Scientist: The target is a helix-turn-helix type 11 domain-containing protein from Cyclobacteriaceae: MAGLKYYERTKLLIELIEKKKTGSPSKLAKRLQVNKRTVYRILDDLRLSSSVEIVYCKDSESYIFSKNN

The starting antibody Fv is: VH: EVQLVESGGGLVQPGGSLRLSCEASEITISDSIMNWVRQAPGKGLEWVSIIARDGDTNYADSVKGRFTISRDNSKNTMYLQMNSLRAEDTAVYYCARIEAGTRDYFWGQGTLVTVSS VL: QSVLTQPPSVSAAPGQKVTISCSGSSSNIGIPSVSWYQQLPGTAPKLLIYDNNKRASGIPDRFSGSKSGTSATLGITGLQTGDEADYYCGTFDLSLIGWVFGGGTKLTVL

Predicted starting complex, target first:
Amino acid sequence: MAGLKYYERTKLLIELIEKKKTGSPSKLAKRLQVNKRTVYRILDDLRLSSSVEIVYCKDSESYIFSKNN
Amino acid sequence: EVQLVESGGGLVQPGGSLRLSCEASEITISDSIMNWVRQAPGKGLEWVSIIARDGDTNYADSVKGRFTISRDNSKNTMYLQMNSLRAEDTAVYYCARIEAGTRDYFWGQGTLVTVSS
Amino acid sequence: QSVLTQPPSVSAAPGQKVTISCSGSSSNIGIPSVSWYQQLPGTAPKLLIYDNNKRASGIPDRFSGSKSGTSATLGITGLQTGDEADYYCGTFDLSLIGWVFGGGTKLTVL
Repeated sequence: MAGLKYYERTKLLIELIEKKKTGSPSKLAKRLQVNKRTVYRILDDLRLSSSVEIVYCKDSESYIFSKNN
Repeated sequence: EVQLVESGGGLVQPGGSLRLSCEASEITISDSIMNWVRQAPGKGLEWVSIIARDGDTNYADSVKGRFTISRDNSKNTMYLQMNSLRAEDTAVYYCARIEAGTRDYFWGQGTLVTVSS
Repeated sequence: QSVLTQPPSVSAAPGQKVTISCSGSSSNIGIPSVSWYQQLPGTAPKLLIYDNNKRASGIPDRFSGSKSGTSATLGITGLQTGDEADYYCGTFDLSLIGWVFGGGTKLTVL
């Protein structure tokens, strides 16, 4: 079983964030077929590219796009 | 002062290949999100390709399968390998570091690629 | 057709104000931040505005940016002949996972 390529991995991440369905960092790592360090790196690259804050919401157990302010 | 210097442009026939280079100073390419953006004569800006800090890449549909972005970290240089060139690839090619989250928007001065018989 | 829609041209007299619109979608202007670029004839693009409304270093406060919903606006007051240029909006696009730009707007100062 090959891991997802960059485009597919990033597309899936964005969809899960928008739906508030990423799960914990460990669950997200399994979903994306990467280790947890790579999950944090991919999230950081999105923050750098989009300038939209991505935060972990404990109540929903998901990363979410945060509003400016 | 951050500088991005493109080179490798020139005249090439349709179906030919070129490799563009972008040498960086004052920034480290392996720690940067880098892009190629092109501009056909008299036209607007068109995004071509991105290389993320972990080395993962993506491409505009118009160049997928023909262009490859890469880097050589030891030379602090990014490349664009362009194969199967077409007339519509004629443009000035800019390398750019565009990192909205760090407010770093650096563009080179561009290198001209002309694809013509 | 460019992904982001800008008017092809705008014009105004010296000293006046002009706005340039940029229309997109939720995957670009709606969620990611908007940047604006000035391109003087024969030169590379120069950043004017980043993060929707913040001026780049050295850009005078007569340049301003804003966005609402999936539309963004560049404002230029106190027009000078040196402002004649092409202006582009750009964003990261969350669907394409790459950058998108408007088609550009030519500003003429008459």

Where do they meet?

Colleague: Mainly at the target's helical stretches Tyr6 to Ile14 and Asp44 to Ser50, and the loop that follows. Numbering is sequential along each chain; residues marked heavy or light are the antibody's, and the rest are the target's. All structures and binding outcomes here are computed, not measured.

Scientist: What happens on swapping light phenylalanine 92 to tyrosine? It rests against Ser49 and Ser50.

Colleague: Predicted affinity holds steady, so the starting antibody remains the working design. Tyrosine meets the same serines, its hydroxyl apparently adding little.

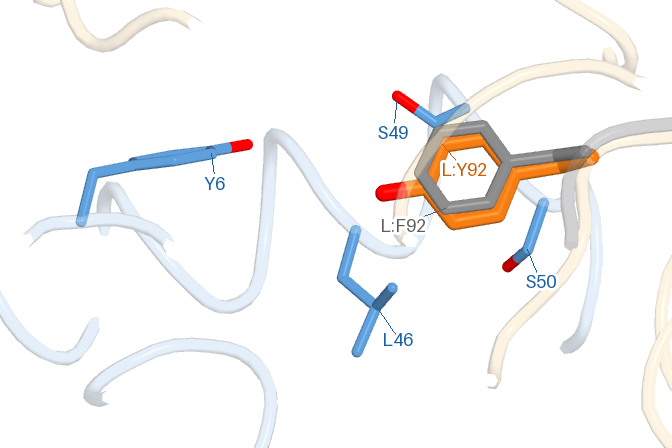
Light phenylalanine 92 to tyrosine near Ser49 and Ser50, with the old side chain gray, the new orange and the target's residues blue. The close-ups each come from a single predicted structure, whose polar contacts are dashed; the text follows the consensus of the predictions, so the two can differ.

Scientist: Heavy Arg53 forms salt bridges with Asp44 and Asp45 and touches Leu48; light Ile97 lies against Tyr7, Thr10, Lys11 and Ile14. What about heavy arginine 53 to tyrosine with light isoleucine 97 to tyrosine?

Colleague: That mutant is a far poorer predicted binder, with no reliable pose. Lost charge pairing or crowding from the light-chain ring could be responsible.

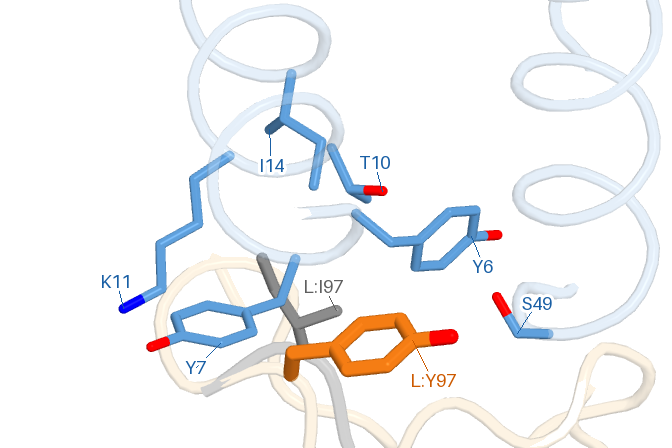
Light isoleucine 97 to tyrosine, with Tyr7, Thr10, Lys11 and Ile14.

Scientist: And heavy isoleucine 33 to aspartate, with light aspartate 51 to methionine? The isoleucine touches Leu48, and the aspartate hydrogen-bonds to Ser51.

Colleague: Predicted affinity decreases. The antibody sits differently, and neither new residue keeps a lasting contact. A charge probably suits Leu48 badly, and methionine cannot replace that hydrogen bond.

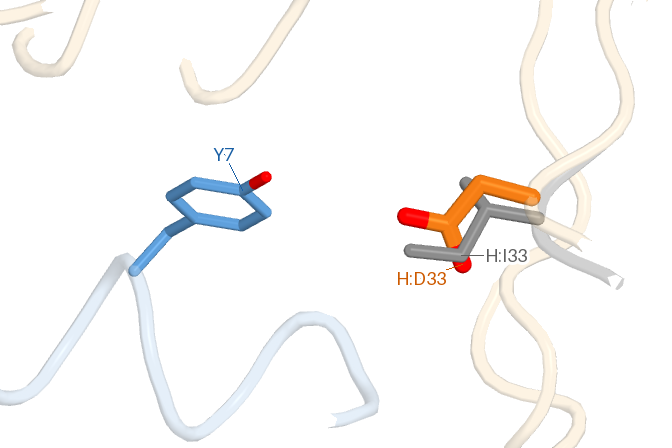
Heavy isoleucine 33 to aspartate near Tyr7, with the old binder overlaid on the new pose.

Scientist: Back to the residues facing the aspartates and the Tyr7 helix: heavy arginine 53 to glycine, with light isoleucine 97 to leucine?

Colleague: This is expected to hurt badly, and no trustworthy pose emerges. Leucine is the milder change, so I suspect the missing arginine, though the pair cannot prove it.

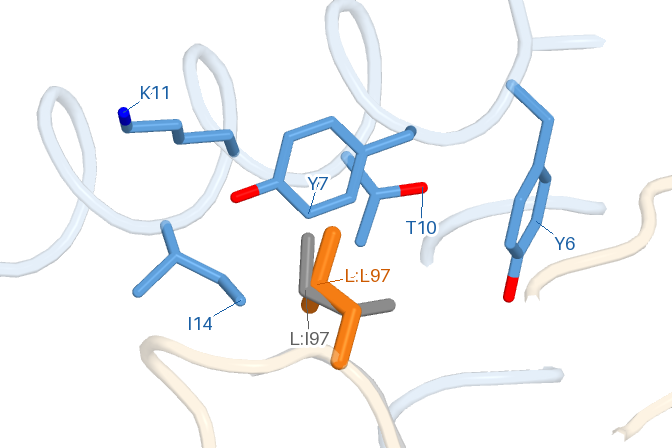
Light isoleucine 97 to leucine, overlaid on the earlier pose, with Tyr7, Thr10 and Ile14.

Scientist: Heavy Asp56 leans on Tyr6. How does aspartate 56 to glycine fare?

Colleague: Predicted affinity increases, making this the working design. Glycine only grazes Tyr6, while heavy Arg53 leaves Leu48 and light Leu94 leaves Phe65. Those contacts don't explain the gain; perhaps glycine lets the loop settle more comfortably.

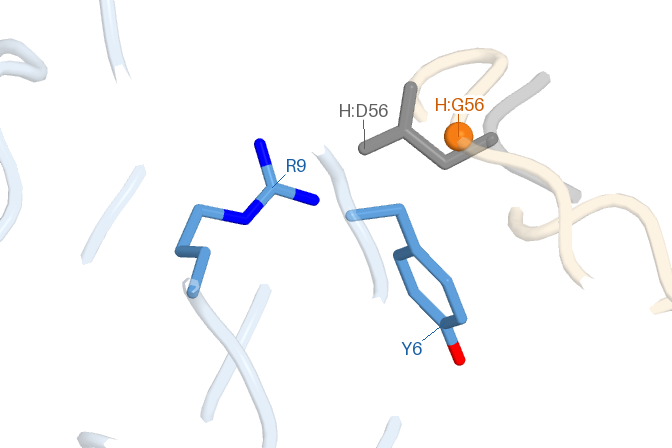
Heavy aspartate 56 to glycine, with Tyr6 and Arg9.

Scientist: Now heavy glycine 56 to asparagine, beside Tyr6, plus light proline 32 to valine, against Ser50?

Colleague: Predicted affinity decreases sharply. Both new residues touch those same neighbours, and light Leu94 regains Phe65. But heavy Ala52 leaves Tyr6, heavy Asp54 loses a salt bridge with Arg9, and light Ser33 loses its backbone bond to Ser50. Both loops may be disturbed.

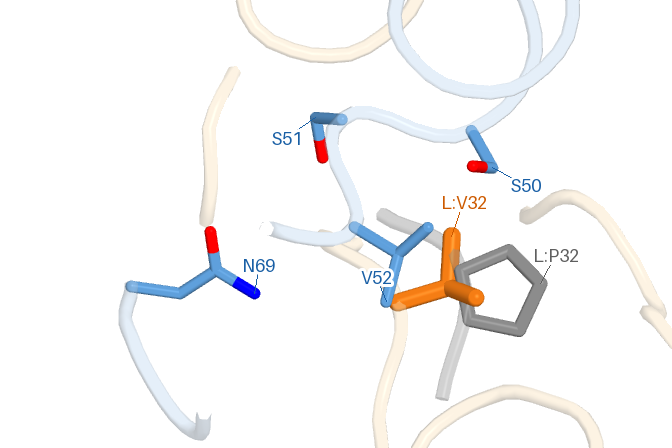
Light proline 32 to valine, with Ser50, Ser51 and Val52.

Scientist: What does light phenylalanine 92 to tyrosine, at Ser49 and Ser50, do in this background?

Colleague: It is expected neither to help nor to hurt. The ring keeps both serines, while light Leu94 gains Phe65 and light Ile97 loses Tyr6, possibly an even trade.

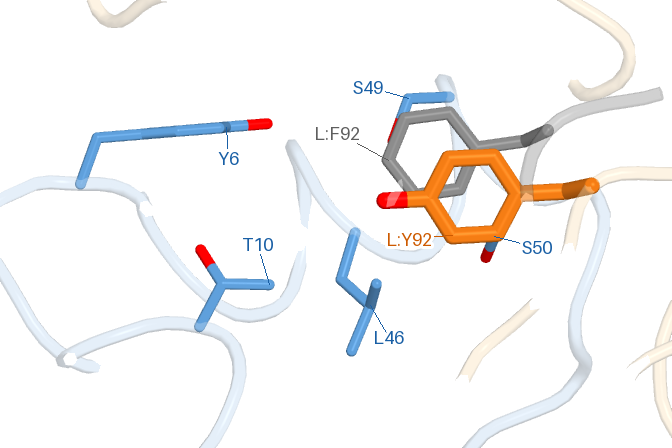
Light phenylalanine 92 to tyrosine, with Leu46, Ser49 and Ser50.

Scientist: Suppose we swap heavy glycine 56 to aspartate, by Tyr6, and heavy alanine 100 to valine, whose backbone bonds to Leu48's.

Colleague: The result is a poorer predicted binder. Valine keeps that bond, and aspartate touches Tyr6, bonds to its backbone and pairs with Arg9. Despite those contacts, undoing the earlier glycine swap could account for the decline, leaving valine's role unclear.

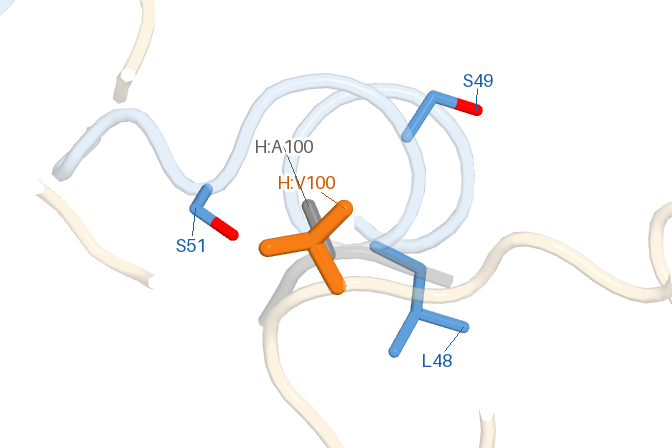
Heavy alanine 100 to valine, with Leu48, Ser49 and Ser51.

Scientist: Heavy Gly101 also bonds backbone to backbone with Leu48, which heavy Thr102 just brushes. What about glycine 101 to leucine and threonine 102 to valine?

Colleague: Predicted affinity hardly moves, so neither is kept. Leucine lies against Leu48, and valine has no persistent contact. Hydrophobic packing may offset the lost hydrogen bond.

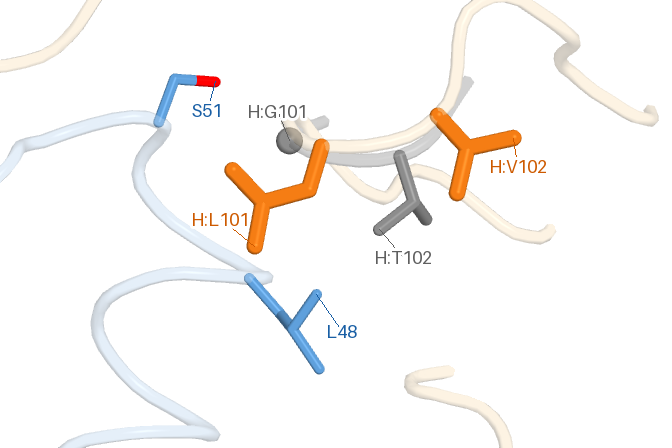
Heavy glycine 101 to leucine and threonine 102 to valine, with Leu48 and Ser51.

Scientist: And heavy glycine 56 to arginine, with light serine 95 to leucine? The old residues skim Tyr6 and Tyr7, respectively.

Colleague: Together they are expected to hurt. In an altered pose, arginine reaches Asp44, Asp45 and Leu48, while leucine meets Tyr7, Thr10, Lys11 and Ile14. The larger side chains may win their contacts at the expense of the overall fit.

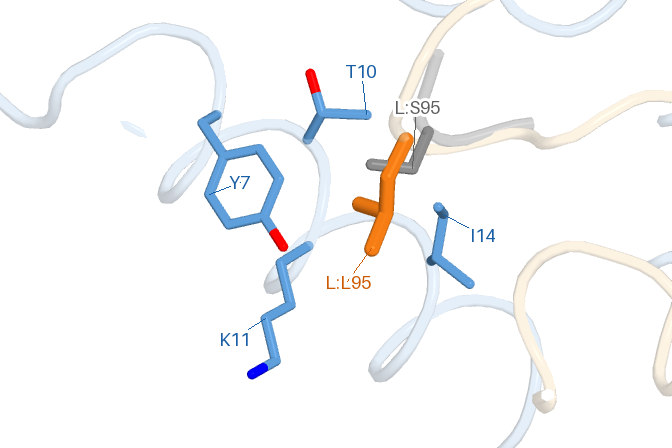
Light serine 95 to leucine by Tyr7, Thr10, Lys11 and Ile14, with the old binder overlaid on the new pose.

Scientist: Consider heavy arginine 53 to lysine with heavy glycine 101 to leucine. The arginine pairs with Asp44 and Asp45, and the glycine bonds to Leu48.

Colleague: Here predicted affinity decreases steeply. Lysine ends up faintly touching Ala2, leucine moves to Tyr6 and Tyr7, and heavy Ile33 and light Ile97 lose Asp45 and Tyr6, respectively. Since that leucine is tolerated in another pairing, lysine is the likelier cause. Arginine's broad, flat tip may matter beyond its charge.

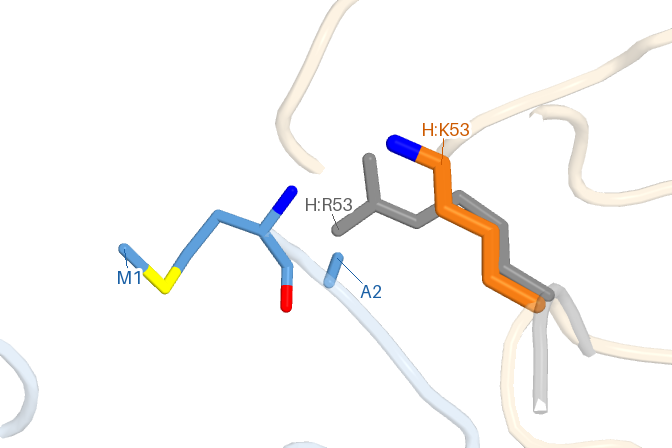
Heavy arginine 53 to lysine near Met1 and Ala2, with the old binder overlaid on the new pose.

Scientist: How about light serine 95 to phenylalanine and light isoleucine 97 to glutamate? The serine skims Tyr7; the isoleucine nestles against Tyr6, Tyr7, Thr10 and Lys11.

Colleague: This mutant is a much poorer predicted binder, and its placement is uncertain. Burying a charge against the helix is plausibly costly, though phenylalanine's bulk could contribute.

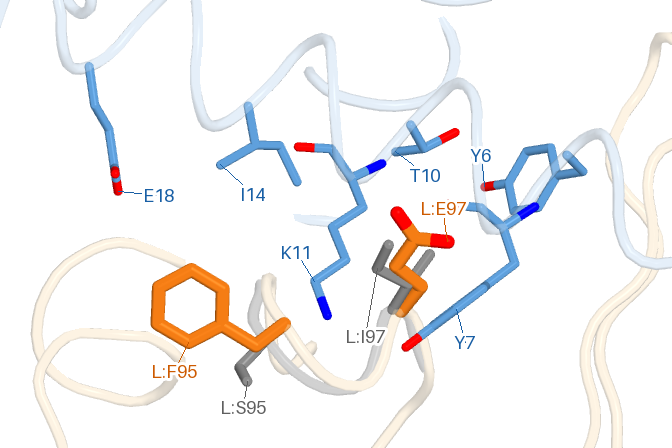
Light serine 95 to phenylalanine and isoleucine 97 to glutamate, with Tyr7, Thr10, Lys11 and Ile14.

Scientist: Light Pro32 sits against Ser50. What does proline 32 to lysine do alone?

Colleague: It is expected to hurt greatly. Lysine keeps that contact and adds a hydrogen bond to Ser50, so contacts offer no explanation. Proline's rigidity may shape the loop, which would also fit the valine mutant.

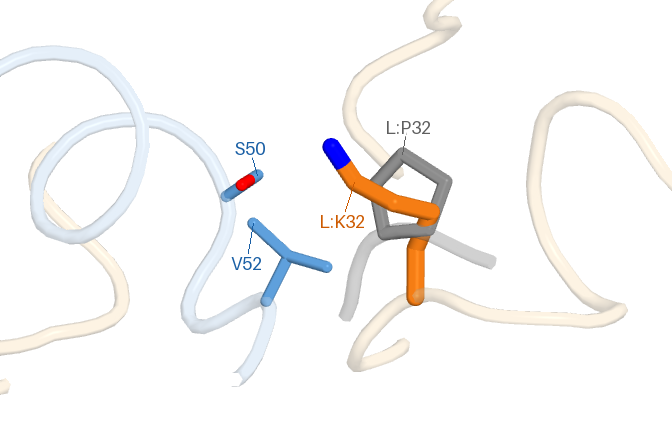
Light proline 32 to lysine, with Ser50 and Val52.

Scientist: What of light serine 95 to arginine with light tryptophan 99 to lysine? The originals only brush Tyr7 and Ser49, respectively.

Colleague: That gives a better predicted binder, and both swaps enter the working design. Arginine still just brushes Tyr7, and lysine holds no stable contact. Elsewhere, heavy Ile98 gains Leu48, and heavy Arg103 gains Leu48 and Ser51. Heavy Ile33 leaves Asp45, heavy Ala100 loses its bond to Leu48, and light Pro32 leaves Ser50. The benefit may come from the third heavy loop resettling, but neither swap can be credited alone.

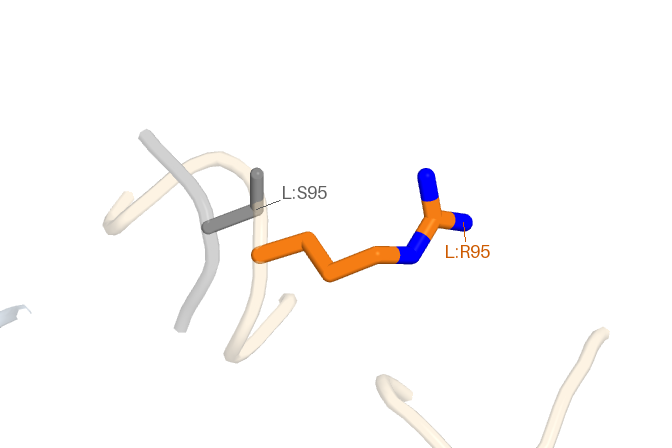
Light serine 95 to arginine, with no target residue close enough to draw.

Scientist: With those in place, how does light phenylalanine 92 to tyrosine do against Ser49 and Ser50?

Colleague: Predicted affinity is essentially unchanged, and phenylalanine stays. Tyrosine additionally reaches Leu46 and heavy Asn58 gains Tyr6, but heavy Arg103 loses a bond to Val52's backbone. These may cancel out.

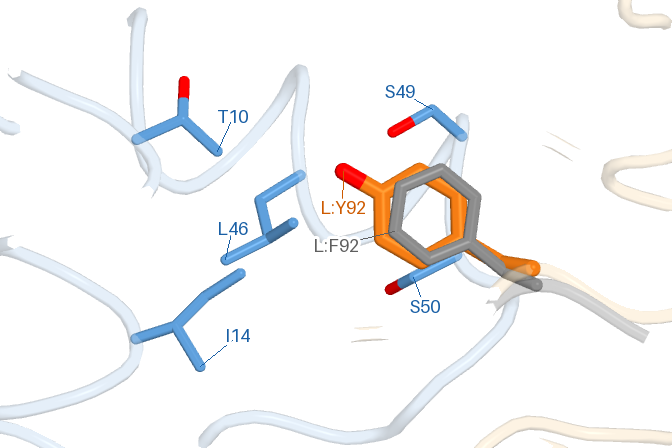
Light phenylalanine 92 to tyrosine, with Ile14, Leu46, Ser49 and Ser50.

Scientist: And that same swap at the serines, together with light serine 33 to glycine? Light Ser33 touches Ser51 and bonds to its backbone.

Colleague: The pair is expected to help, and the working design takes both. Glycine's backbone bonds to those of Ser50 and Ser51. Tyrosine again adds Leu46, heavy Ile33 regains Asp45, and heavy Asn58 gains Tyr6. As tyrosine alone is neutral, glycine seems important, by itself or in partnership, perhaps by letting the backbones draw closer.

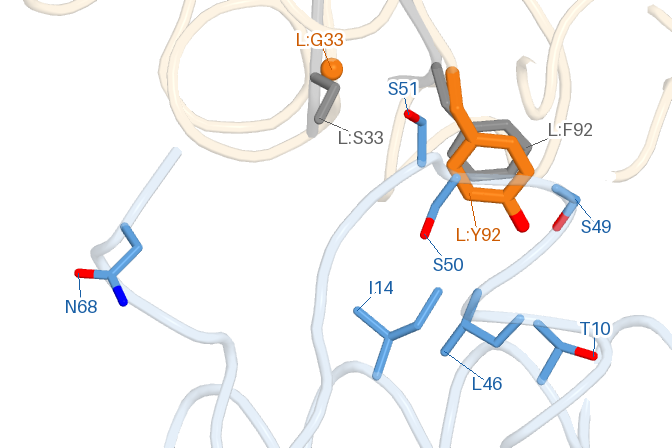
Light serine 33 to glycine and phenylalanine 92 to tyrosine, with Leu46, Ser49, Ser50 and Ser51.

Scientist: Light Arg95 now forms a salt bridge with Glu18. What about arginine 95 to tyrosine?

Colleague: It is a comparable predicted binder, so arginine stays. Tyrosine loses the bridge and merely grazes Tyr7, suggesting that this charge pair contributes little.

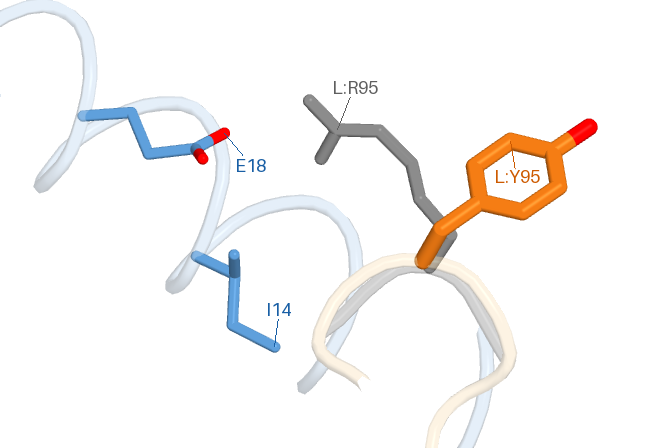
Light arginine 95 to tyrosine, with Ile14 and Glu18.

Scientist: Which design comes out best overall?

Colleague: The one with heavy Gly56 and light Gly33, Tyr92, Arg95 and Lys99. It is a far better predicted binder than the start, with a confidently modelled interface: VH: EVQLVESGGGLVQPGGSLRLSCEASEITISDSIMNWVRQAPGKGLEWVSIIARDGGTNYADSVKGRFTISRDNSKNTMYLQMNSLRAEDTAVYYCARIEAGTRDYFWGQGTLVTVSS VL: QSVLTQPPSVSAAPGQKVTISCSGSSSNIGIPGVSWYQQLPGTAPKLLIYDNNKRASGIPDRFSGSKSGTSATLGITGLQTGDEADYYCGTYDLRLIGKVFGGGTKLTVL

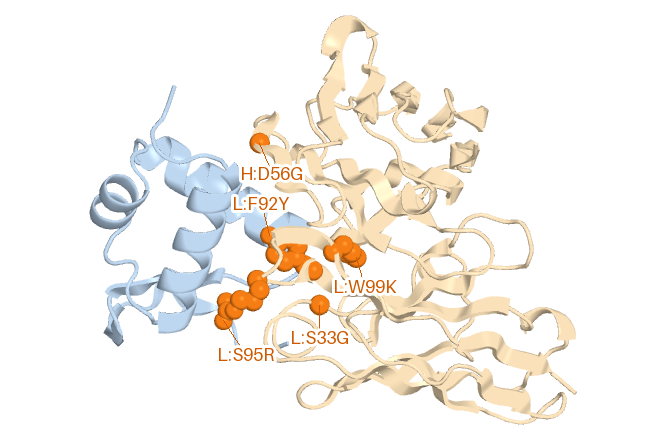
The whole final complex, with the target pale blue, the binder pale orange and side chains that differ from the start as orange spheres.

Scientist: So what does this target want?

Colleague: The predictions favor arginine at heavy 53 facing Asp45, and aspartate at heavy 54 facing Arg9. Around Leu48 they favor the hydrophobic heavy Ile33 and Ile98, with heavy Arg103 reaching across to Glu53. Light Ile97 and Leu94 supply aliphatic packing from Tyr7 to Ile14, and either phenylalanine or tyrosine at light 92 covers Ser49 and Ser50.

Backbone fit appears to matter too: the predictions favor glycine at heavy 56, proline at light 32, and glycine at light 33 alongside light Tyr92. They argue against replacing light Pro32 and, from paired swaps only, against replacing heavy Arg53 or light Ile97, or putting a negative charge at heavy 33. Extra contacts are no guide when they come with a disturbed pose.